Target, a VOC domain-containing protein from Actinomycetota: MNDAPVATLKMVTLDCGDPGASATFWSALLGWTVVHAEKDYAMLQGPSSALGFGRVENYQRPGWPNTQGSKQFHFDLAVDDLDAATEAAVHLGAIVPDEQPGETWRVLLDPAGHPFCLTNAANWG

Starting antibody Fv, with heavy (HC) and light (LC) chains each numbered sequentially: VH: QVQLVQSGAEVKKPGASVKVSCKASGYISKFTSFNWVRQATGQGLEWMGWMLLDLGSTGYAQKFQGRVTMTRNTSISTAYMELSSLRSEDTAVYYCARYVAIKSGDSYTQSIVWGQGTTVTVSS VL: QSVLTQPPSVSAAPGQKVTISCSGSSSDLESSVFYWYQQLPGTAPKLLIYSFSYRASGIPDRFSGSKSGTSATLGITGLQTGDEADYYCGTLFVSSNIYVVFGGGTKLTVL

Here is the predicted structure of the unmutated complex.
């Protein structure tokens, strides 16, 4: 017996200080289309999901490592070449923090300070 | 407090090669690269490529593919850029640069550390 | 042949505001980031703005960046004589590798 789901996940929204800048970074990194870009809100449309970016007044960047608080969400992204992808991401505005917990994946921060991980696509099976 | 110190000025004849060094002091992340940028006198900036110090991975601008080689000596935290088959048009100041993560409190922002530049003059 | 076009020069008086444009011709730049650099005479370039609007560490808020379509703009308010410099925009193209492109530069004169 297959019941319909109660809800469908449509979008993940990131807080930021500058929605246009965050949307541009993620659009360039993922190849997703910017479908809205306003001062207080921006949105990317991907093949099956969306990313939103909402401006928070007096935005405060998250800390890294996450020693001060509740669990944070992050994205895990598959790439073909970890070093080349890291280099590309940094040129797009990402930051490579000093604290790296693993050897086979790499933690980066987006321009708003949100951590995300790059992992070689082969490691996803 | 990363500093990048480059080797001194070079004078070369057409057809020769030049190898410029860039020594990093202070901590450097093995996951960020050295970038090389040049600037001819009175002209704009031109990106040449990147090289990752730890693993030696490189990416070269198309214009320099086949003439540029970027290498390193990790034991002395030094990156090298070698440009071969020099022409008068290669006369420029050559800079190394690194993106750095600047931590303030618990958060990070981006910055760039540049070497002081190395003047390479190619003349007959 | 420059992908990014900047005016060769701009000028304004101390205390005034100036903007420097950086016009891209490729539709691929709709989704690209822009950087701004300041180069004082005889020195290495300095990063002002990354990811088109974020100020680099230590850059005062009188420097600002914005983007519209394939074009970027650097704004400088409260001009000081020490702002007299060359200003470069930059962008990148990403595929299996990266390729960084700079604009031709704009000389700012503070009169």
């Amino acid at each position: 017996m297959n019941d319909a789901p109660v809800a469908t996940l449509k979008m993940v929204t990131l807080d930021c200080g500058d929605p246009g800048a965050s949307a541009t970074f993620w659009s360039a990194l993922l190849g997703w289309t910017v479908v809205h870009a306003e001062k207080d809100y921006a949105m990317l449309q991907g093949p099956s999901s969306a990313l939103g970016f909402g401006r928070v007044e007096n935005y405060q960047r998250p800390g890294w490592p996450n020693t001060q608080g509740s669990k944070q969400f992050h994205f895990d992204l598959a790439v073909d070449d970890l070093d080349a992808a890291t280099e590309a991401a940094v040129h797009l505005g990402a930051i490579v923090p000093d604290e790296q917990p693993g050897e086979t994946w790499r933690v980066l921060l987006d321009p708003a300070g949100h951590p995300f991980c790059l992992t070689n696509a082969a490691n996803w099976g | 407090q990363v500093q990048l110190v480059q080797s001194g000025a070079e004078v070369k004849k057409p057809g020769a090669s030049v190898k410029v060094s860039c020594k990093a002091s202070g901590y450097i992340s093995k996951f960020t690269s050295f970038n090389w940028v040049r600037q001819a006198t009175g002209q704009g900036l031109e990106w040449m490529g990147w090289m990752l110090l730890d693993l030696g991975s490189t990416g070269y601008a198309q214009k320099f593919q086949g003439r540029v080689t970027m290498t390193r000596n990790t034991s002395i935290s030094t990156a090298y850029m070698e440009l071969s088959s020099l022409r008068s048009e290669d006369t420029a100041v050559y800079y190394c640069a690194r993106y750095v993560a600047i931590k303030s409190g618990d958060s990070y922002t981006q910055s760039i550390v540049w070497g002081q530049g190395t003047t390479v003059t190619v003349s007959s | 042949q420059s992908v990014l076009t900047q005016p060769p020069s701009v000028s304004a008086a101390p205390g005034q505001k100036v903007t420097i444009s950086c016009s891209g011709s490729s539709s691929d730049l709709e989704s690209s980031v822009f950087y701004w650099y300041q180069q004082l005479p005889g020195t290495a370039p300095k990063l002002l703005i990354y990811s088109f609007s974020y100020r680099a560490s230590g850059i005062p808020d009188r420097f600002s960046g914005s983007k519209s379509g394939t074009s970027a703009t650097l704004g400088i308010t409260g001009l000081q004589t020490g702002d007299e410099a060359d200003y470069y925009c930059g962008t990148l193209f990403v595929s299996s590798n990266i390729y960084v492109v700079f604009g031709g530069g704009t000389k700012l004169t503070v009169l």

All structures and outcomes here are model predictions, and none was measured in an experiment.

## Mutant 1: HC S107G

HC Ser107, in CDR-H3, only grazed target Arg61. The predicted outcome of S107G for engagement of the target was essentially no change, so serine stayed. Glycine brushed target Pro62 instead, and HC Gln110 gained packing against target Ile95. The serine side chain probably contributed little at this stage.

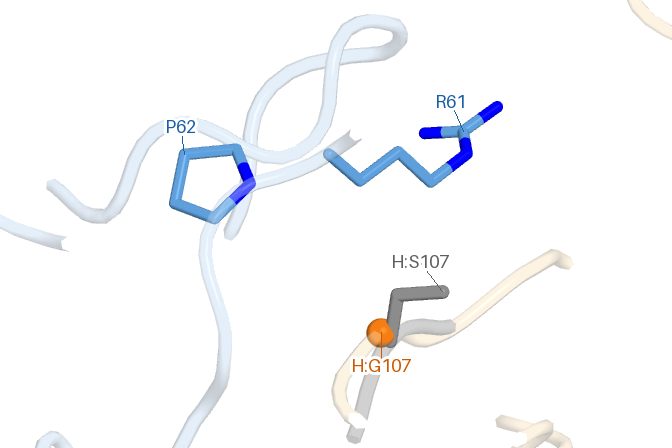
HC S107G, with the old side chain in gray, the new residue in orange, and target Arg61 and Pro62 in blue. The close-ups each come from a single predicted structure, whose polar contacts are dashed; the description keeps to bonds found in a majority of the models.

## Mutant 2: HC Y108W

HC Tyr108, in CDR-H3, rested against target Ile95 and Leu109. Bearing Y108W, the binder was predicted to bind about as strongly as the working design, and tyrosine was retained. Tryptophan packed against target Pro97, Asp98 and Leu109 and hydrogen-bonded to the backbone of target Trp64. LC Tyr54 gained a hydrogen bond to target Ser22, while HC Tyr99 lost one to target His91. The gains and losses may have canceled out.

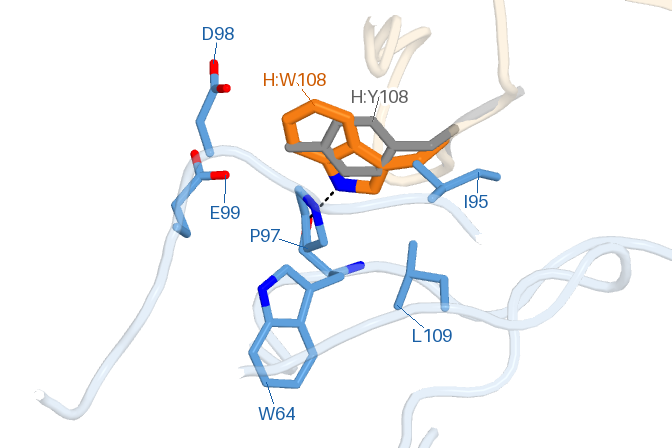
HC Y108W among target Trp64, Ile95, Pro97, Asp98, Glu99 and Leu109.

## Mutant 3: LC S31R

LC Ser31, in CDR-L1, made glancing contact with Thr24, Ser27 and Ala28 on a target helix. Benchmarked against the working design, S31R ranked higher for predicted binding and was carried forward. Arginine touched the same residues just as lightly, so local contacts did not explain the gain. Elsewhere, HC Tyr108 gained a hydrogen bond to the backbone of target Asp98 and HC Gln110 packed against target Ile95, which may have helped.

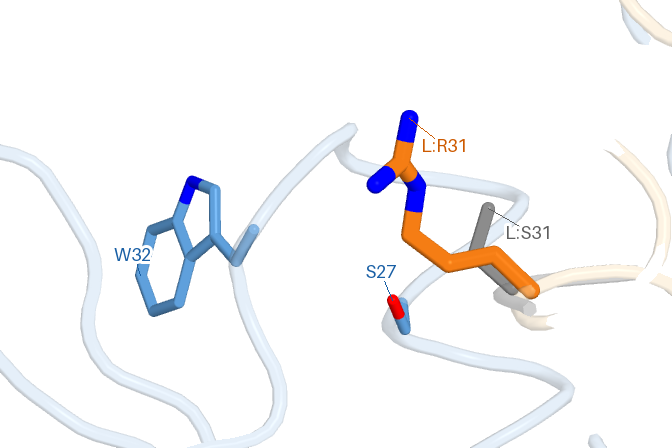
LC S31R near target Ser27 and Trp32.

## Mutant 4: HC D106F

HC Asp106, in CDR-H3, shared a backbone-to-backbone hydrogen bond with Trp64 in a target loop. When D106F was modeled, the complex was destabilized, and the change was dropped. Phenylalanine kept that bond and added packing against target Gln68, so the contacts gave no clear cause. A large, wholly nonpolar ring may have been poorly suited to this polar stretch of loop.

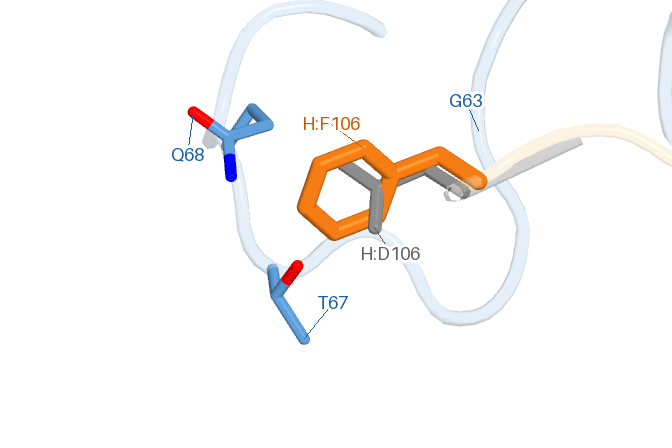
HC D106F beside target Gly63, Thr67 and Gln68.

## Mutant 5: LC S32N

LC Ser32, in CDR-L1, just reached target Thr24. The binder carrying S32N roughly matched the working design in predicted binding, and serine remained. Asparagine also only skimmed that threonine. LC Arg31 gained a hydrogen bond to target Ser27, perhaps too peripheral to matter.

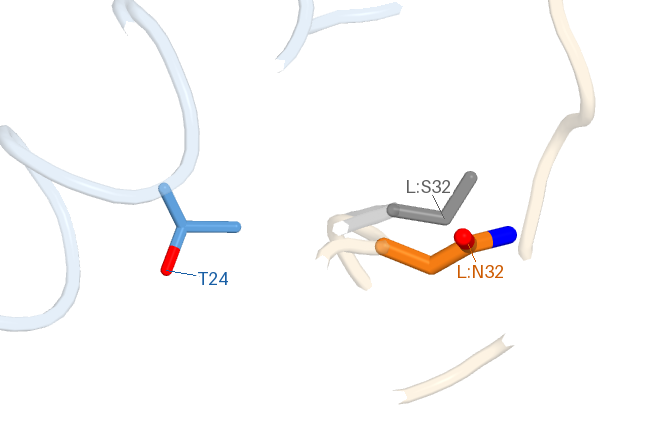
LC S32N next to target Thr24.

## Mutant 6: HC S57N

HC Ser57, in CDR-H2, packed against and hydrogen-bonded to Asp83 on a target helix. S57N, applied to the working design, yielded a looser predicted binder and was set aside. Asparagine lost the hydrogen bond and only grazed target Asp81 and Asp83. Packing also disappeared between HC Trp50 and target Ala84, and between LC Phe52 and target Gly20. The longer amide probably could not meet the carboxylate as the short hydroxyl had.

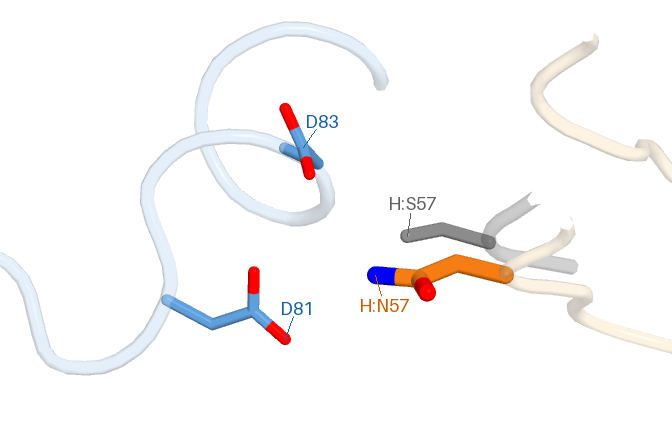
HC S57N with target Asp81 and Asp83.

## Mutant 7: HC L55S

HC Leu55, also in CDR-H2, lightly touched target Asp83. The predicted outcome of L55S for target engagement was an improvement, and it joined LC S31R in the working design. Serine hydrogen-bonded to that aspartate, and HC Trp50 gained packing against it. A small hydrogen-bond donor likely suited the charged carboxylate better than a hydrocarbon side chain did.

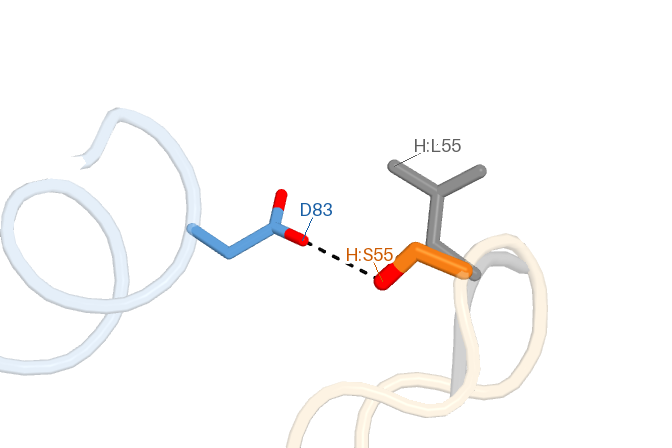
HC L55S beside target Asp83.

## Mutant 8: LC F52I

LC Phe52, in CDR-L2, lay against target Gly20, Ala21 and Thr24, around the start of a helix. Bearing F52I, the binder was predicted to bind more strongly, and the change was kept. Isoleucine still packed against target Ala21 and Thr24. However, HC Lys30 lost a salt bridge with target Glu103, and LC Tyr54 lost packing against target Ala21. The smaller branched side chain may have fitted the helix more comfortably, though the contacts alone did not explain the gain.

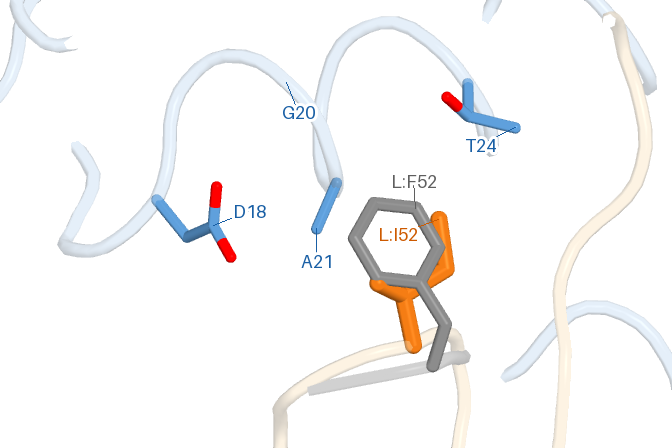
LC F52I with target Asp18, Gly20, Ala21 and Thr24.

## Mutant 9: HC D106G

HC Asp106 still held target Trp64 backbone to backbone. Compared with the working design, D106G ranked about equally for predicted binding and was not adopted. Glycine preserved the bond, suggesting that the acidic side chain was dispensable.

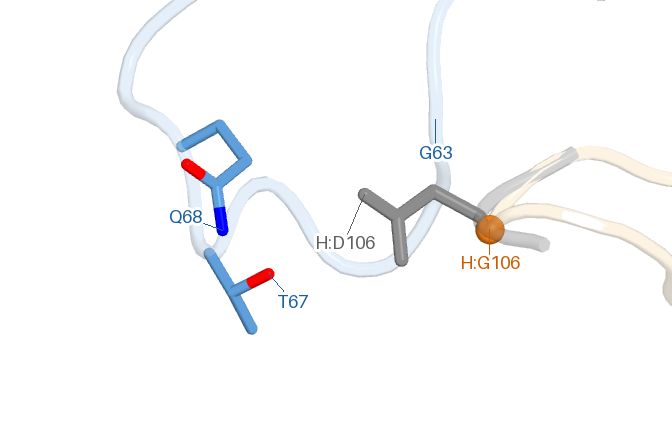
HC D106G near target Gly63, Thr67 and Gln68.

## Mutant 10: HC F31S

HC Phe31, in CDR-H1, packed against target Val96 and Gln100 in a loop and Arg106 on a strand. When F31S was modeled, the stability of the complex was largely unaffected, and phenylalanine stayed. Serine retained only the contact with target Arg106, so the ring's wider packing apparently added little.

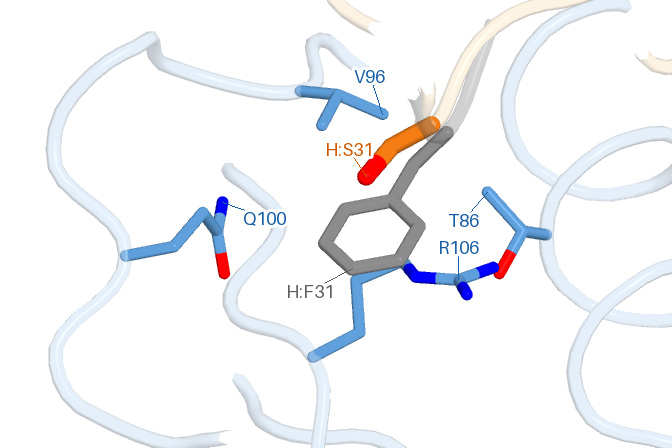
HC F31S among target Thr86, Val96, Gln100 and Arg106.

## Mutant 11: HC F31W

F31W enlarged the HC ring that contacted target Val96, Gln100 and Arg106. This mutant performed on a par with the working design in predicted binding and was not carried forward. Tryptophan met the same residues. Together with the serine result, this suggested that size mattered little here.

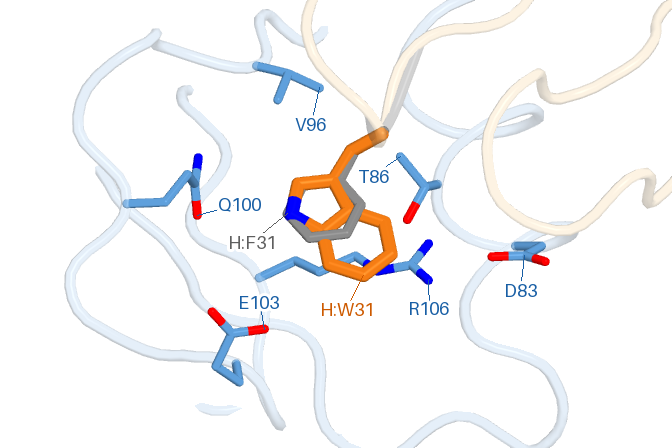
HC F31W among target Asp83, Thr86, Val96, Gln100, Glu103 and Arg106.

## Mutant 12: HC D106H

D106H placed an imidazole at HC Asp106, the backbone partner of target Trp64. It yielded a binder predicted to be about equivalent to the working design, so aspartate remained. Histidine kept the backbone bond, and both packed against and hydrogen-bonded to target Gln68. Its polarity may explain why this ring was tolerated where phenylalanine was not.

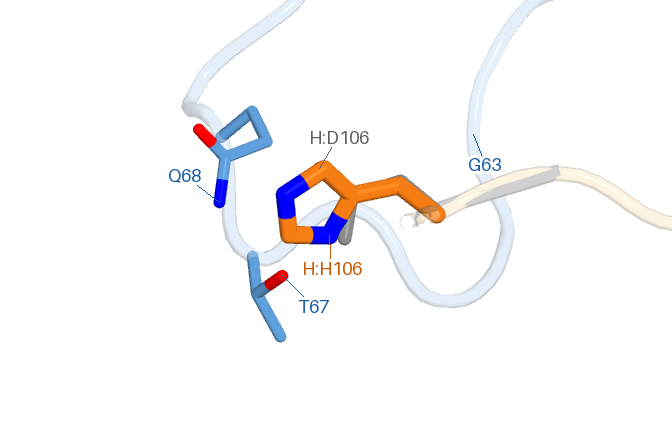
HC D106H alongside target Gly63, Thr67 and Gln68.

## Mutant 13: HC N35H

HC Asn35, in CDR-H1, hydrogen-bonded to Glu87 and His91, a turn apart on a target helix. The predicted outcome of N35H for target engagement was a large loss, and the change was discarded. Histidine bonded to both residues and packed against target His91, while HC Lys30 regained its salt bridge with target Glu103. These contacts did not account for the loss, but the bulkier ring may have crowded a closely fitted site.

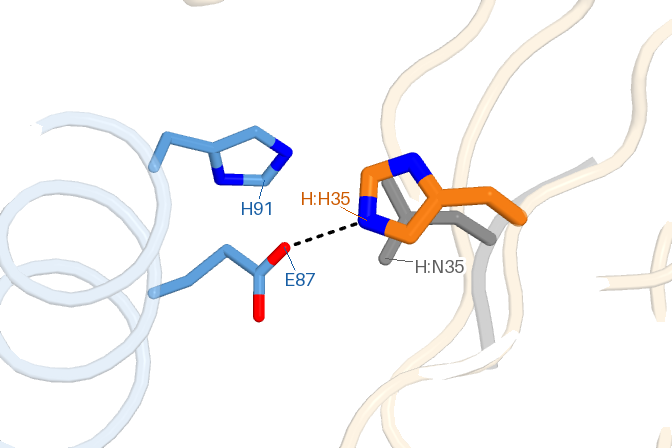
HC N35H with target Glu87 and His91.

## Mutant 14: HC S55D

HC Ser55, introduced earlier, donated a hydrogen bond to target Asp83. With S55D, the binder was predicted to bind less strongly, so serine was kept. The bond disappeared, and both HC Asp55 and HC Asp54 sat close to that target carboxylate, making charge repulsion the likely cause. HC Asn35 also lost its hydrogen bond to target Glu87, and packing was both gained and lost elsewhere.

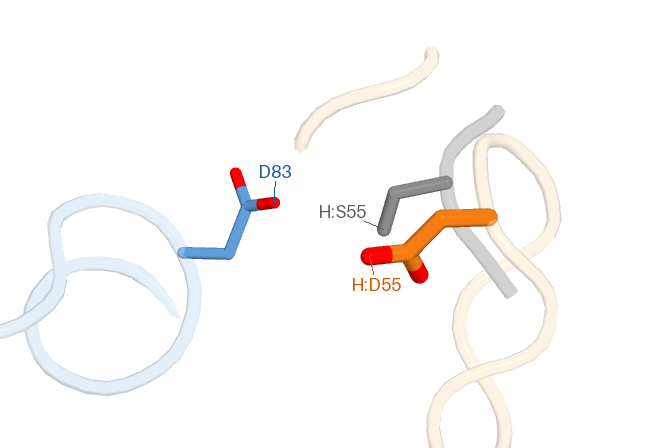
HC S55D next to target Asp83.

## Final design

The best design combined LC S31R/F52I with HC L55S and ranked far above the start for predicted binding.

Final sequence: VH: QVQLVQSGAEVKKPGASVKVSCKASGYISKFTSFNWVRQATGQGLEWMGWMLLDSGSTGYAQKFQGRVTMTRNTSISTAYMELSSLRSEDTAVYYCARYVAIKSGDSYTQSIVWGQGTTVTVSS VL: QSVLTQPPSVSAAPGQKVTISCSGSSSDLERSVFYWYQQLPGTAPKLLIYSISYRASGIPDRFSGSKSGTSATLGITGLQTGDEADYYCGTLFVSSNIYVVFGGGTKLTVL

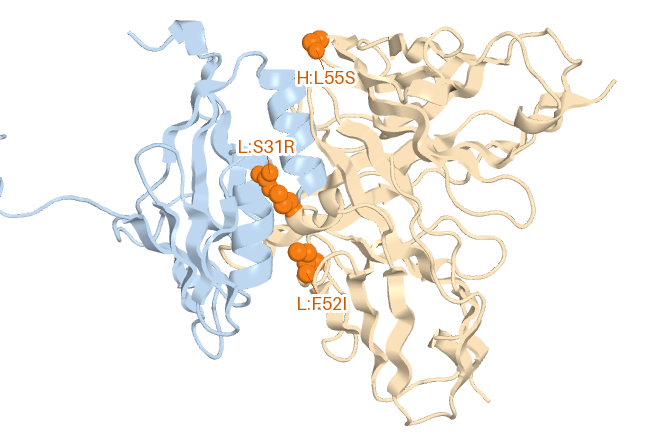
The whole final complex, with the target in pale blue, the binder in pale orange, and the LC S31R/F52I and HC L55S side chains as orange spheres.

## What the target wants from a binder

The predictions favored compact hydrogen-bonding side chains along the target helix bearing Asp83, Glu87 and His91: serines at HC 55 and 57 for the aspartate, and asparagine at HC 35 for the other two. HC Trp50, HC Tyr99 and LC Tyr35 packed along the same helix but were never varied. Near target Thr24, the models preferred isoleucine to phenylalanine at LC 52 and, for unclear reasons, arginine to serine at LC 31.

Either tyrosine or tryptophan served at HC 108 against target Leu109. HC 106 engaged target Trp64 through its backbone and accepted aspartate, glycine or histidine. HC 31, HC 107 and LC 32 tolerated the changes tried.

The predictions disfavored leucine or a negative charge at HC 55, a longer amide at HC 57, a nonpolar ring at HC 106 and, most strongly, histidine at HC 35.